Nanobody Variants Against an Enterobacterales Excisionase

The target is an excisionase from Enterobacterales, or possibly one domain of it. Its site consists of helices, neighbouring loops and a little strand. The binder is a 119-residue nanobody.

Target sequence: MINLDCIPISAYCQYTGESVEAINKRLQRQFWIEGVHVLKVNGAKERWIDLVEVSKWARRNKMNLSSLGG

Starting nanobody: ELQLVESGGGLVQAGGSLTVSCAASGDIIGIVGMGWSRQAPGKERELVAEITLLGRTNYADTVKGRFTISRDNAKNTLYLQMNSLKPEDTAMYYCAAIRAVGLYAEVHWGQGTQVTVSG

Predicted complex (target, then binder):
Amino acid sequence: MINLDCIPISAYCQYTGESVEAINKRLQRQFWIEGVHVLKVNGAKERWIDLVEVSKWARRNKMNLSSLGG
Amino acid sequence: ELQLVESGGGLVQAGGSLTVSCAASGDIIGIVGMGWSRQAPGKERELVAEITLLGRTNYADTVKGRFTISRDNAKNTLYLQMNSLKPEDTAMYYCAAIRAVGLYAEVHWGQGTQVTVSG
């Protein structure tokens, strides 16, 4: 893959310390989107995280409320 | 809570080099990116450089080719190598970390380290 900023969900959790439950809740509440932040990759055993999309999401969310409200 | 501590700022002559560091400690769970921003007197804070978990970098146009961001994930330390410094680079340099916390992203800032370029 030319773009290697995607990793398995298990690797994401290992690197960040986040739980799969936290990710699943983020998807359930539509803060992260299937097919955007979390990908089903043909031939892969588990879903993958698109780190580029996670970074974009983080920038948008920090500008909305937490960064403005203090 | 997440703590970010910058170090390595100082006075340097134009054309010189300087490396600033940022050590992250405490609640480091969920960090998905880190970066450097700077604020010169009378100006708004601007993004200088950022780096993702896998080392993808992005730079402001004003520093491309002169500055290099890097991260030591084992030490949770972020670096900014600044070369060919100009008086216009004079600013307070702030470390930032972006955390995914529950449903949201949070931005955490350090206290800053002053870089002054004379000459």

The site includes the target's aromatic Tyr12, Tyr15, Phe31 and Trp57, basic Lys25, Arg26, Arg59 and Lys62, and acidic Asp5 and Glu18. Numbering runs sequentially along each chain, not by an antibody scheme. All structures and outcomes here are computed predictions, not measurements. Each step edits the best nanobody so far, called the reference.

1. A100N edits CDR3, where Ala100 has no known contacts because the starting design cannot be placed reliably. Is the variant expected to bind less well than the reference?

Result: Yes, weaker binding is predicted. The variant's placement is also uncertain, so contacts cannot explain the cost of the larger, polar side chain.

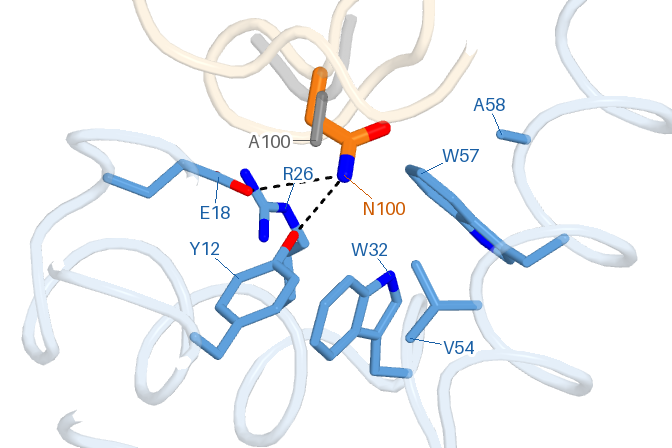
A100N near target Tyr12 and Trp57, with the old side chain gray, the new one orange and target residues blue. Here and below, any dashes link polar atoms that lie close in one sampled model; the text follows the consensus of the predictions, so the two can differ.

2. E50Y swaps an acid for an aromatic ring in CDR2, where Glu50's partners are unresolved. Is the predicted effect on affinity enhancing, neutral or detrimental?

Result: Detrimental. Neither complex is modelled firmly enough to show why, and Glu50 stays.

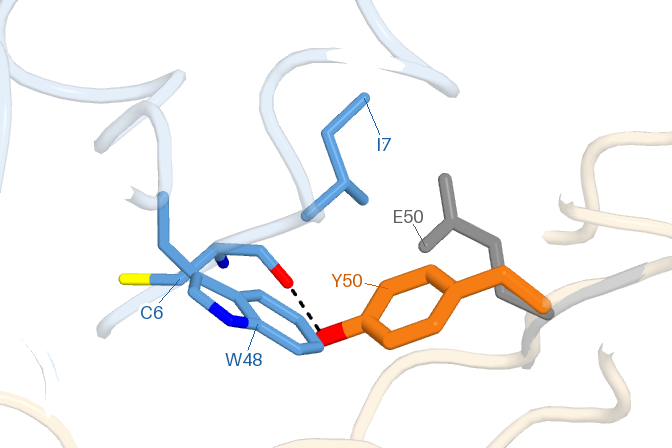
E50Y near target Cys6, Ile7 and Trp48, with the old binder laid onto the new pose.

3. L103I moves a side-chain branch nearer the CDR3 backbone. Leu103 has no dependable contacts yet. Is this bad news for binding?

Result: Yes, predicted binding suffers. The orientation remains doubtful, leaving the cause open, and the starting design remains the reference.

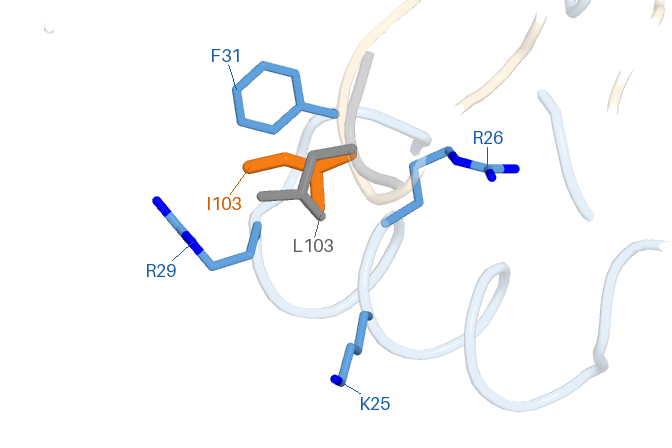
L103I beside target Lys25, Arg26, Arg29 and Phe31.

4. G102D adds an acidic side chain at CDR3's Gly102, which has no established partners. Is binding preserved?

Result: Preserved and improved, in the prediction, and this variant becomes the reference. Asp102 forms a salt bridge with target Lys25 and a backbone hydrogen bond to target Arg26. Matching this basic patch probably helps anchor the loop.

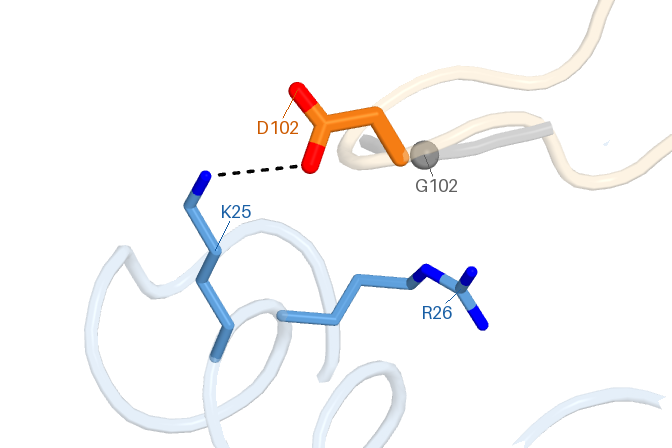
G102D beside target Lys25 and Arg26.

5. A100V enlarges CDR3's Ala100, which now rests against target Trp57. Is the variant expected to bind less well?

Result: Yes, weaker binding is predicted, and no reliable placement remains. Branched valine may be too bulky for the space beside the ring, so alanine stays.

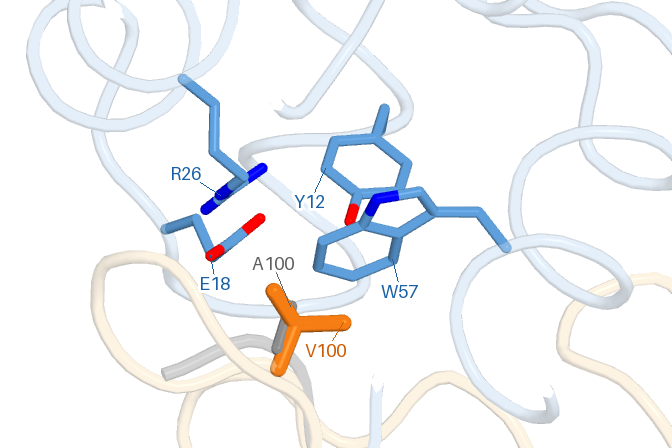
A100V near target Tyr12, Glu18, Arg26 and Trp57.

6. G30H edits CDR1's Gly30, whose backbone hydrogen-bonds to that of target Thr16. Is the predicted effect enhancing, neutral or detrimental?

Result: Detrimental, with no trustworthy contacts for His30. Glycine, which is kept, may permit a backbone shape or close approach that larger residues hinder.

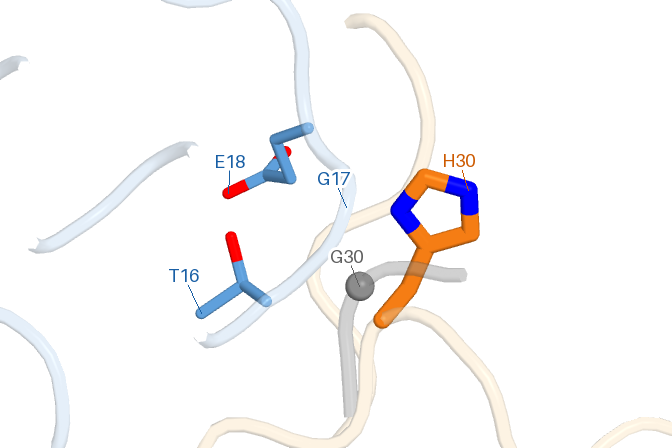
G30H beside target Thr16, Gly17 and Glu18.

7. L54W and D102Y introduce aromatic rings. CDR2's Leu54 touches target Ile7 and Leu51, while CDR3's Asp102 bonds to target Lys25 and Arg26. Is the pair bad news for binding?

Result: Yes, predicted binding suffers, and neither edit is kept. The arrangement becomes uncertain. Tyrosine cannot supply the salt bridge and tryptophan may crowd its neighbours, but these effects cannot be separated.

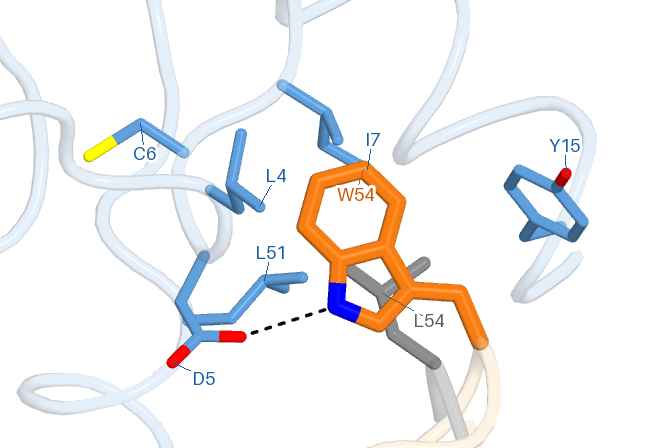
L54W near target Asp5, Ile7, Tyr15 and Leu51.

8. V32L lengthens CDR1's Val32, which touches target Tyr12 and Val54. E106V removes the charge of CDR3's Glu106, which lies against target Leu65. Is binding preserved with both?

Result: Preserved and greatly improved, as modelled, and both edits enter the reference. Leu32 keeps the same partners, while Val106 makes no consistent target contact. Leucine may fill the hydrophobic patch better, and removing an acid beside a nonpolar residue may help. Neither edit can be credited alone.

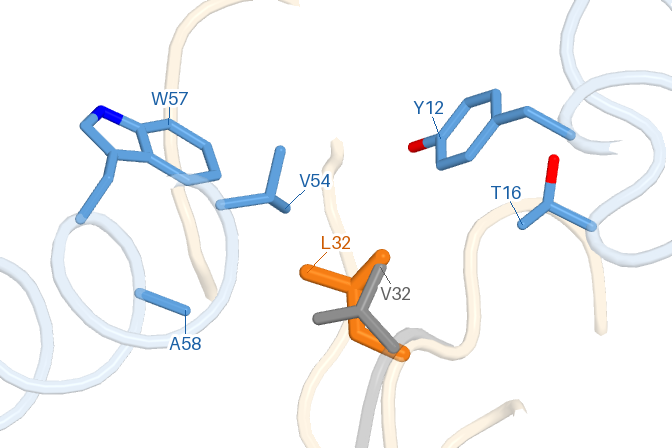
V32L among target Tyr12, Val54 and Trp57.

9. I31Y replaces CDR1's Ile31, which only grazes target Thr16. Y104I replaces CDR3's Tyr104, which leans on target Phe31. Is the pair expected to weaken binding?

Result: Yes, much weaker binding is predicted, with no dependable placement. Lost aromatic packing at 104, added bulk at 31, or both could be responsible. The reference stands.

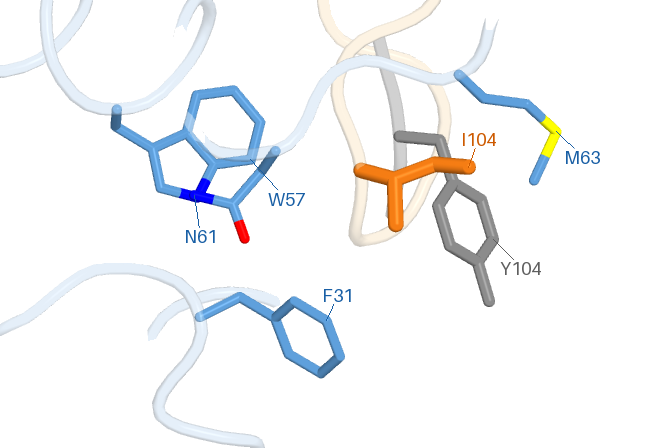
Y104I near target Phe31, Trp57, Asn61 and Met63.

10. L32F and L54K replace two leucines. CDR1's Leu32 contacts target Tyr12 and Val54, and CDR2's Leu54 now contacts target Tyr15 and Leu51. Is the predicted effect enhancing, neutral or detrimental?

Result: Strongly detrimental, so both leucines stay. The new contacts are unresolved. Phenylalanine may overfill its space, while lysine would bring charge onto a largely nonpolar surface.

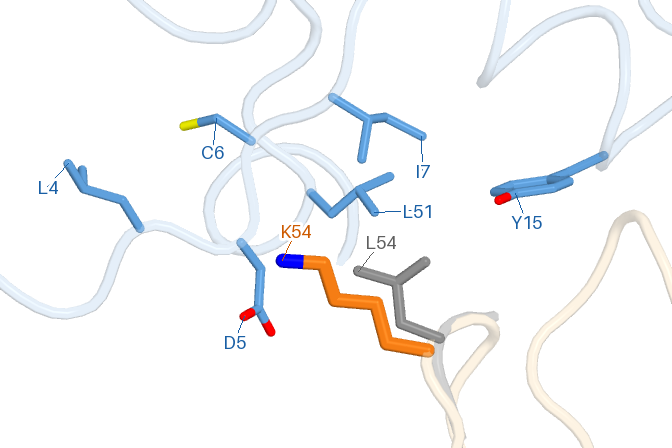
L54K near target Tyr15 and Leu51, with the variant laid onto the earlier design's pose.

11. I29S shrinks CDR1's Ile29, which lies along target Gly17 and Glu18. A100Y enlarges CDR3's Ala100 beside target Trp57. Is this bad news for binding?

Result: Yes, predicted binding suffers badly, the complex is poorly defined, and both edits are dropped. Crowding at 100 would fit the asparagine and valine results, although lost Ile29 packing may also matter.

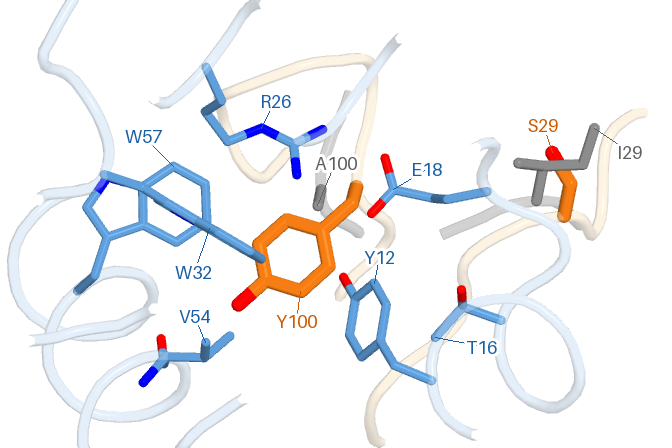
A100Y and I29S near target Glu18 and Trp57, with the variant laid onto the earlier design's pose.

12. I98L reshapes CDR3's Ile98, which touches target Ala58 and Lys62. Is binding preserved?

Result: Yes, predicted binding is essentially preserved, though the reference keeps Ile98. Leu98 retains the Ala58 contact but loses Lys62, suggesting that an equally sized hydrophobic side chain is enough here.

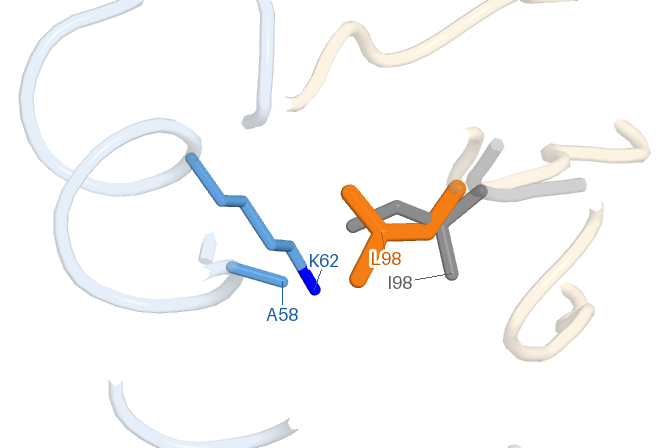
I98L beside target Ala58 and Lys62.

13. G30T adds a branched side chain where CDR1's Gly30 bonds to target Thr16. D102Q neutralizes CDR3's Asp102, the partner of target Lys25 and Arg26. Is this variant expected to bind less well than the reference?

Result: Yes, far weaker binding is predicted, and the reference is unchanged. No convincing complex emerges. Glutamine cannot form the salt bridge, and threonine may distort the loop, so either could contribute.

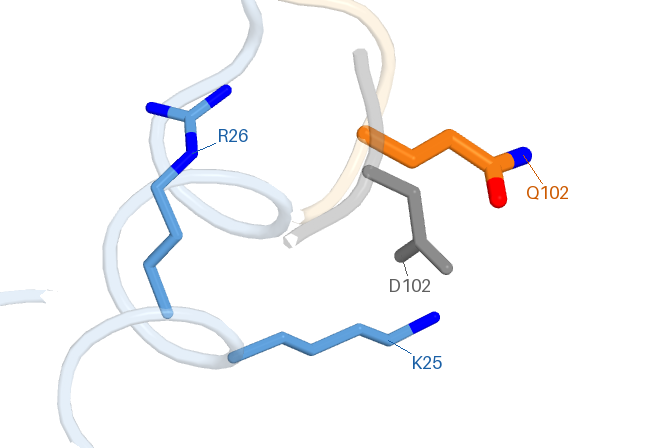
D102Q beside target Lys25 and Arg26.

14. G30L replaces the same Thr16-bonded glycine, while L103S shortens CDR3's Leu103, now nestled against target Lys25, Arg29 and Phe31. Is the predicted effect enhancing, neutral or detrimental?

Result: Strongly detrimental, and neither edit carries forward. The placement is unreliable. Serine probably cannot cover the target's ring and the hydrocarbon stems of its basic residues, and bulk at 30 is again suspect.

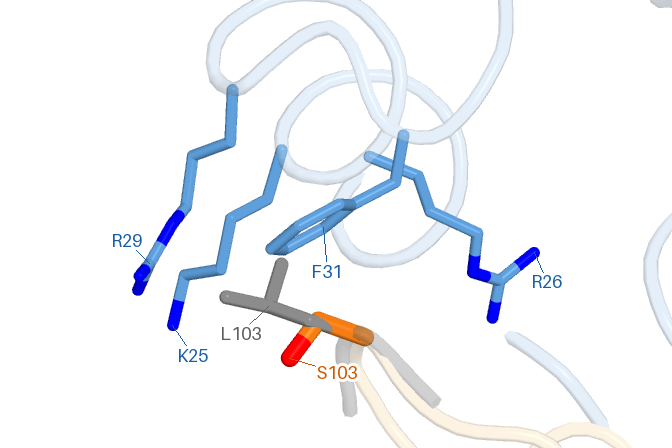
L103S among target Lys25, Arg26, Arg29 and Phe31.

15. G33I adds a branched hydrophobic side chain at CDR1's Gly33, which has no persistent target contact. Is this bad news for binding?

Result: No, good news: predicted binding rises sharply, giving a new reference. Ile33 packs against target Ser55 and Arg59. Binder Leu32 also gains contact with target Trp57, and binder Arg56 hydrogen-bonds to target Asn3. Isoleucine likely fills a gap against the helix and helps seat the surrounding loops.

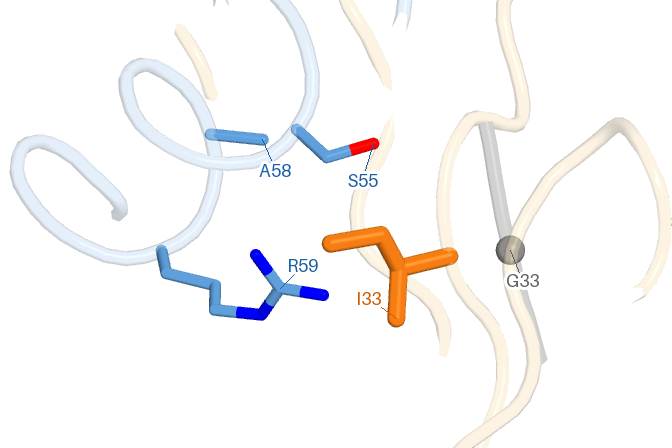
G33I beside target Ser55, Ala58 and Arg59.

16. T52Y enlarges CDR2's Thr52, which lightly brushes target Ser55 and Arg59. I98M replaces CDR3's Ile98, which meets target Ala58 and Lys62. Is binding preserved?

Result: No, predicted binding is greatly reduced, and the reference stands. Tyr52 touches Ser55, Met98 touches Ala58 and Arg59, and binder Leu103 gains target Arg26. However, binder Leu32, Ile33 and Leu54 lose target Trp57, Arg59 and Asp5, respectively. One or both edits may push the interface out of its close fit.

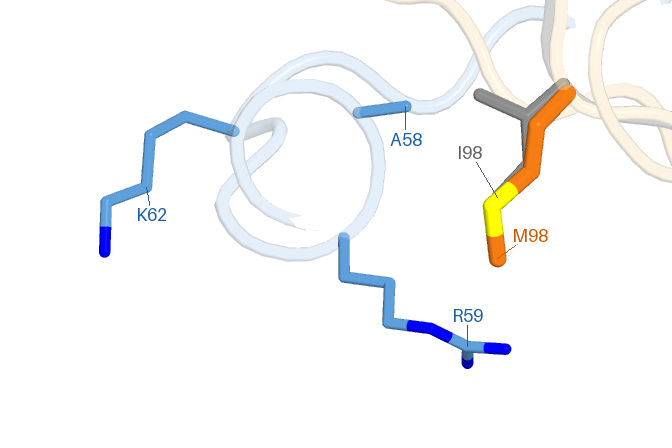
I98M beside target Ala58, Arg59 and Lys62.

The best design overall carries V32L, G33I, G102D and E106V, and is predicted to bind far better than the start, with a confidently modelled interface.

Final nanobody: ELQLVESGGGLVQAGGSLTVSCAASGDIIGILIMGWSRQAPGKERELVAEITLLGRTNYADTVKGRFTISRDNAKNTLYLQMNSLKPEDTAMYYCAAIRAVDLYAVVHWGQGTQVTVSG

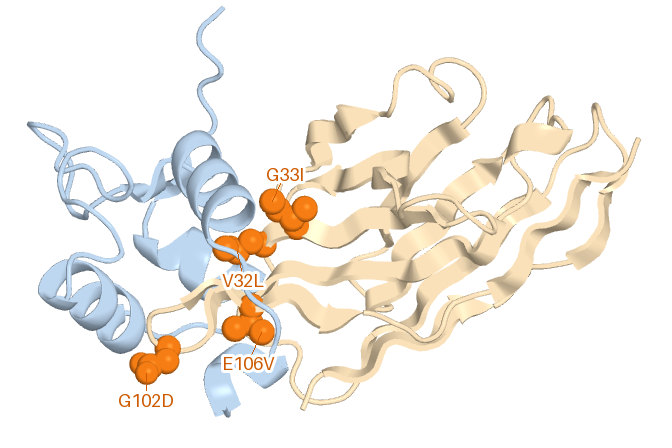
The whole final complex, with the target pale blue, the binder pale orange and side chains that differ from the start as orange spheres.

The predictions favor aliphatic side chains against the target's helices: Leu32 on Tyr12, Val54 and Trp57, Ile33 on Ser55 and Arg59, Leu53 and Leu54 around Tyr15 and Leu51, and isoleucine or leucine at 98 on Ala58. Binder Leu103 and Tyr104 cover target Phe31, and Val106 reaches target Leu65 and Leu68 in the final model.

They also favor complementary charges, pairing binder Asp102, Glu50 and Arg56 with target Lys25, Arg59 and Asp5, respectively. Backbone hydrogen bonds join binder Gly30 to target Thr16, and binder Ala105 and Val107 to target Met63.

The predictions disfavor enlarging binder Gly30 or Ala100. Less certainly, because the edits come in pairs, they disfavor losing the acid at 102 or the ring at 104, placing aromatics at 31, 32, 52 or 54, and putting polar or charged residues at 29, 54 or 103.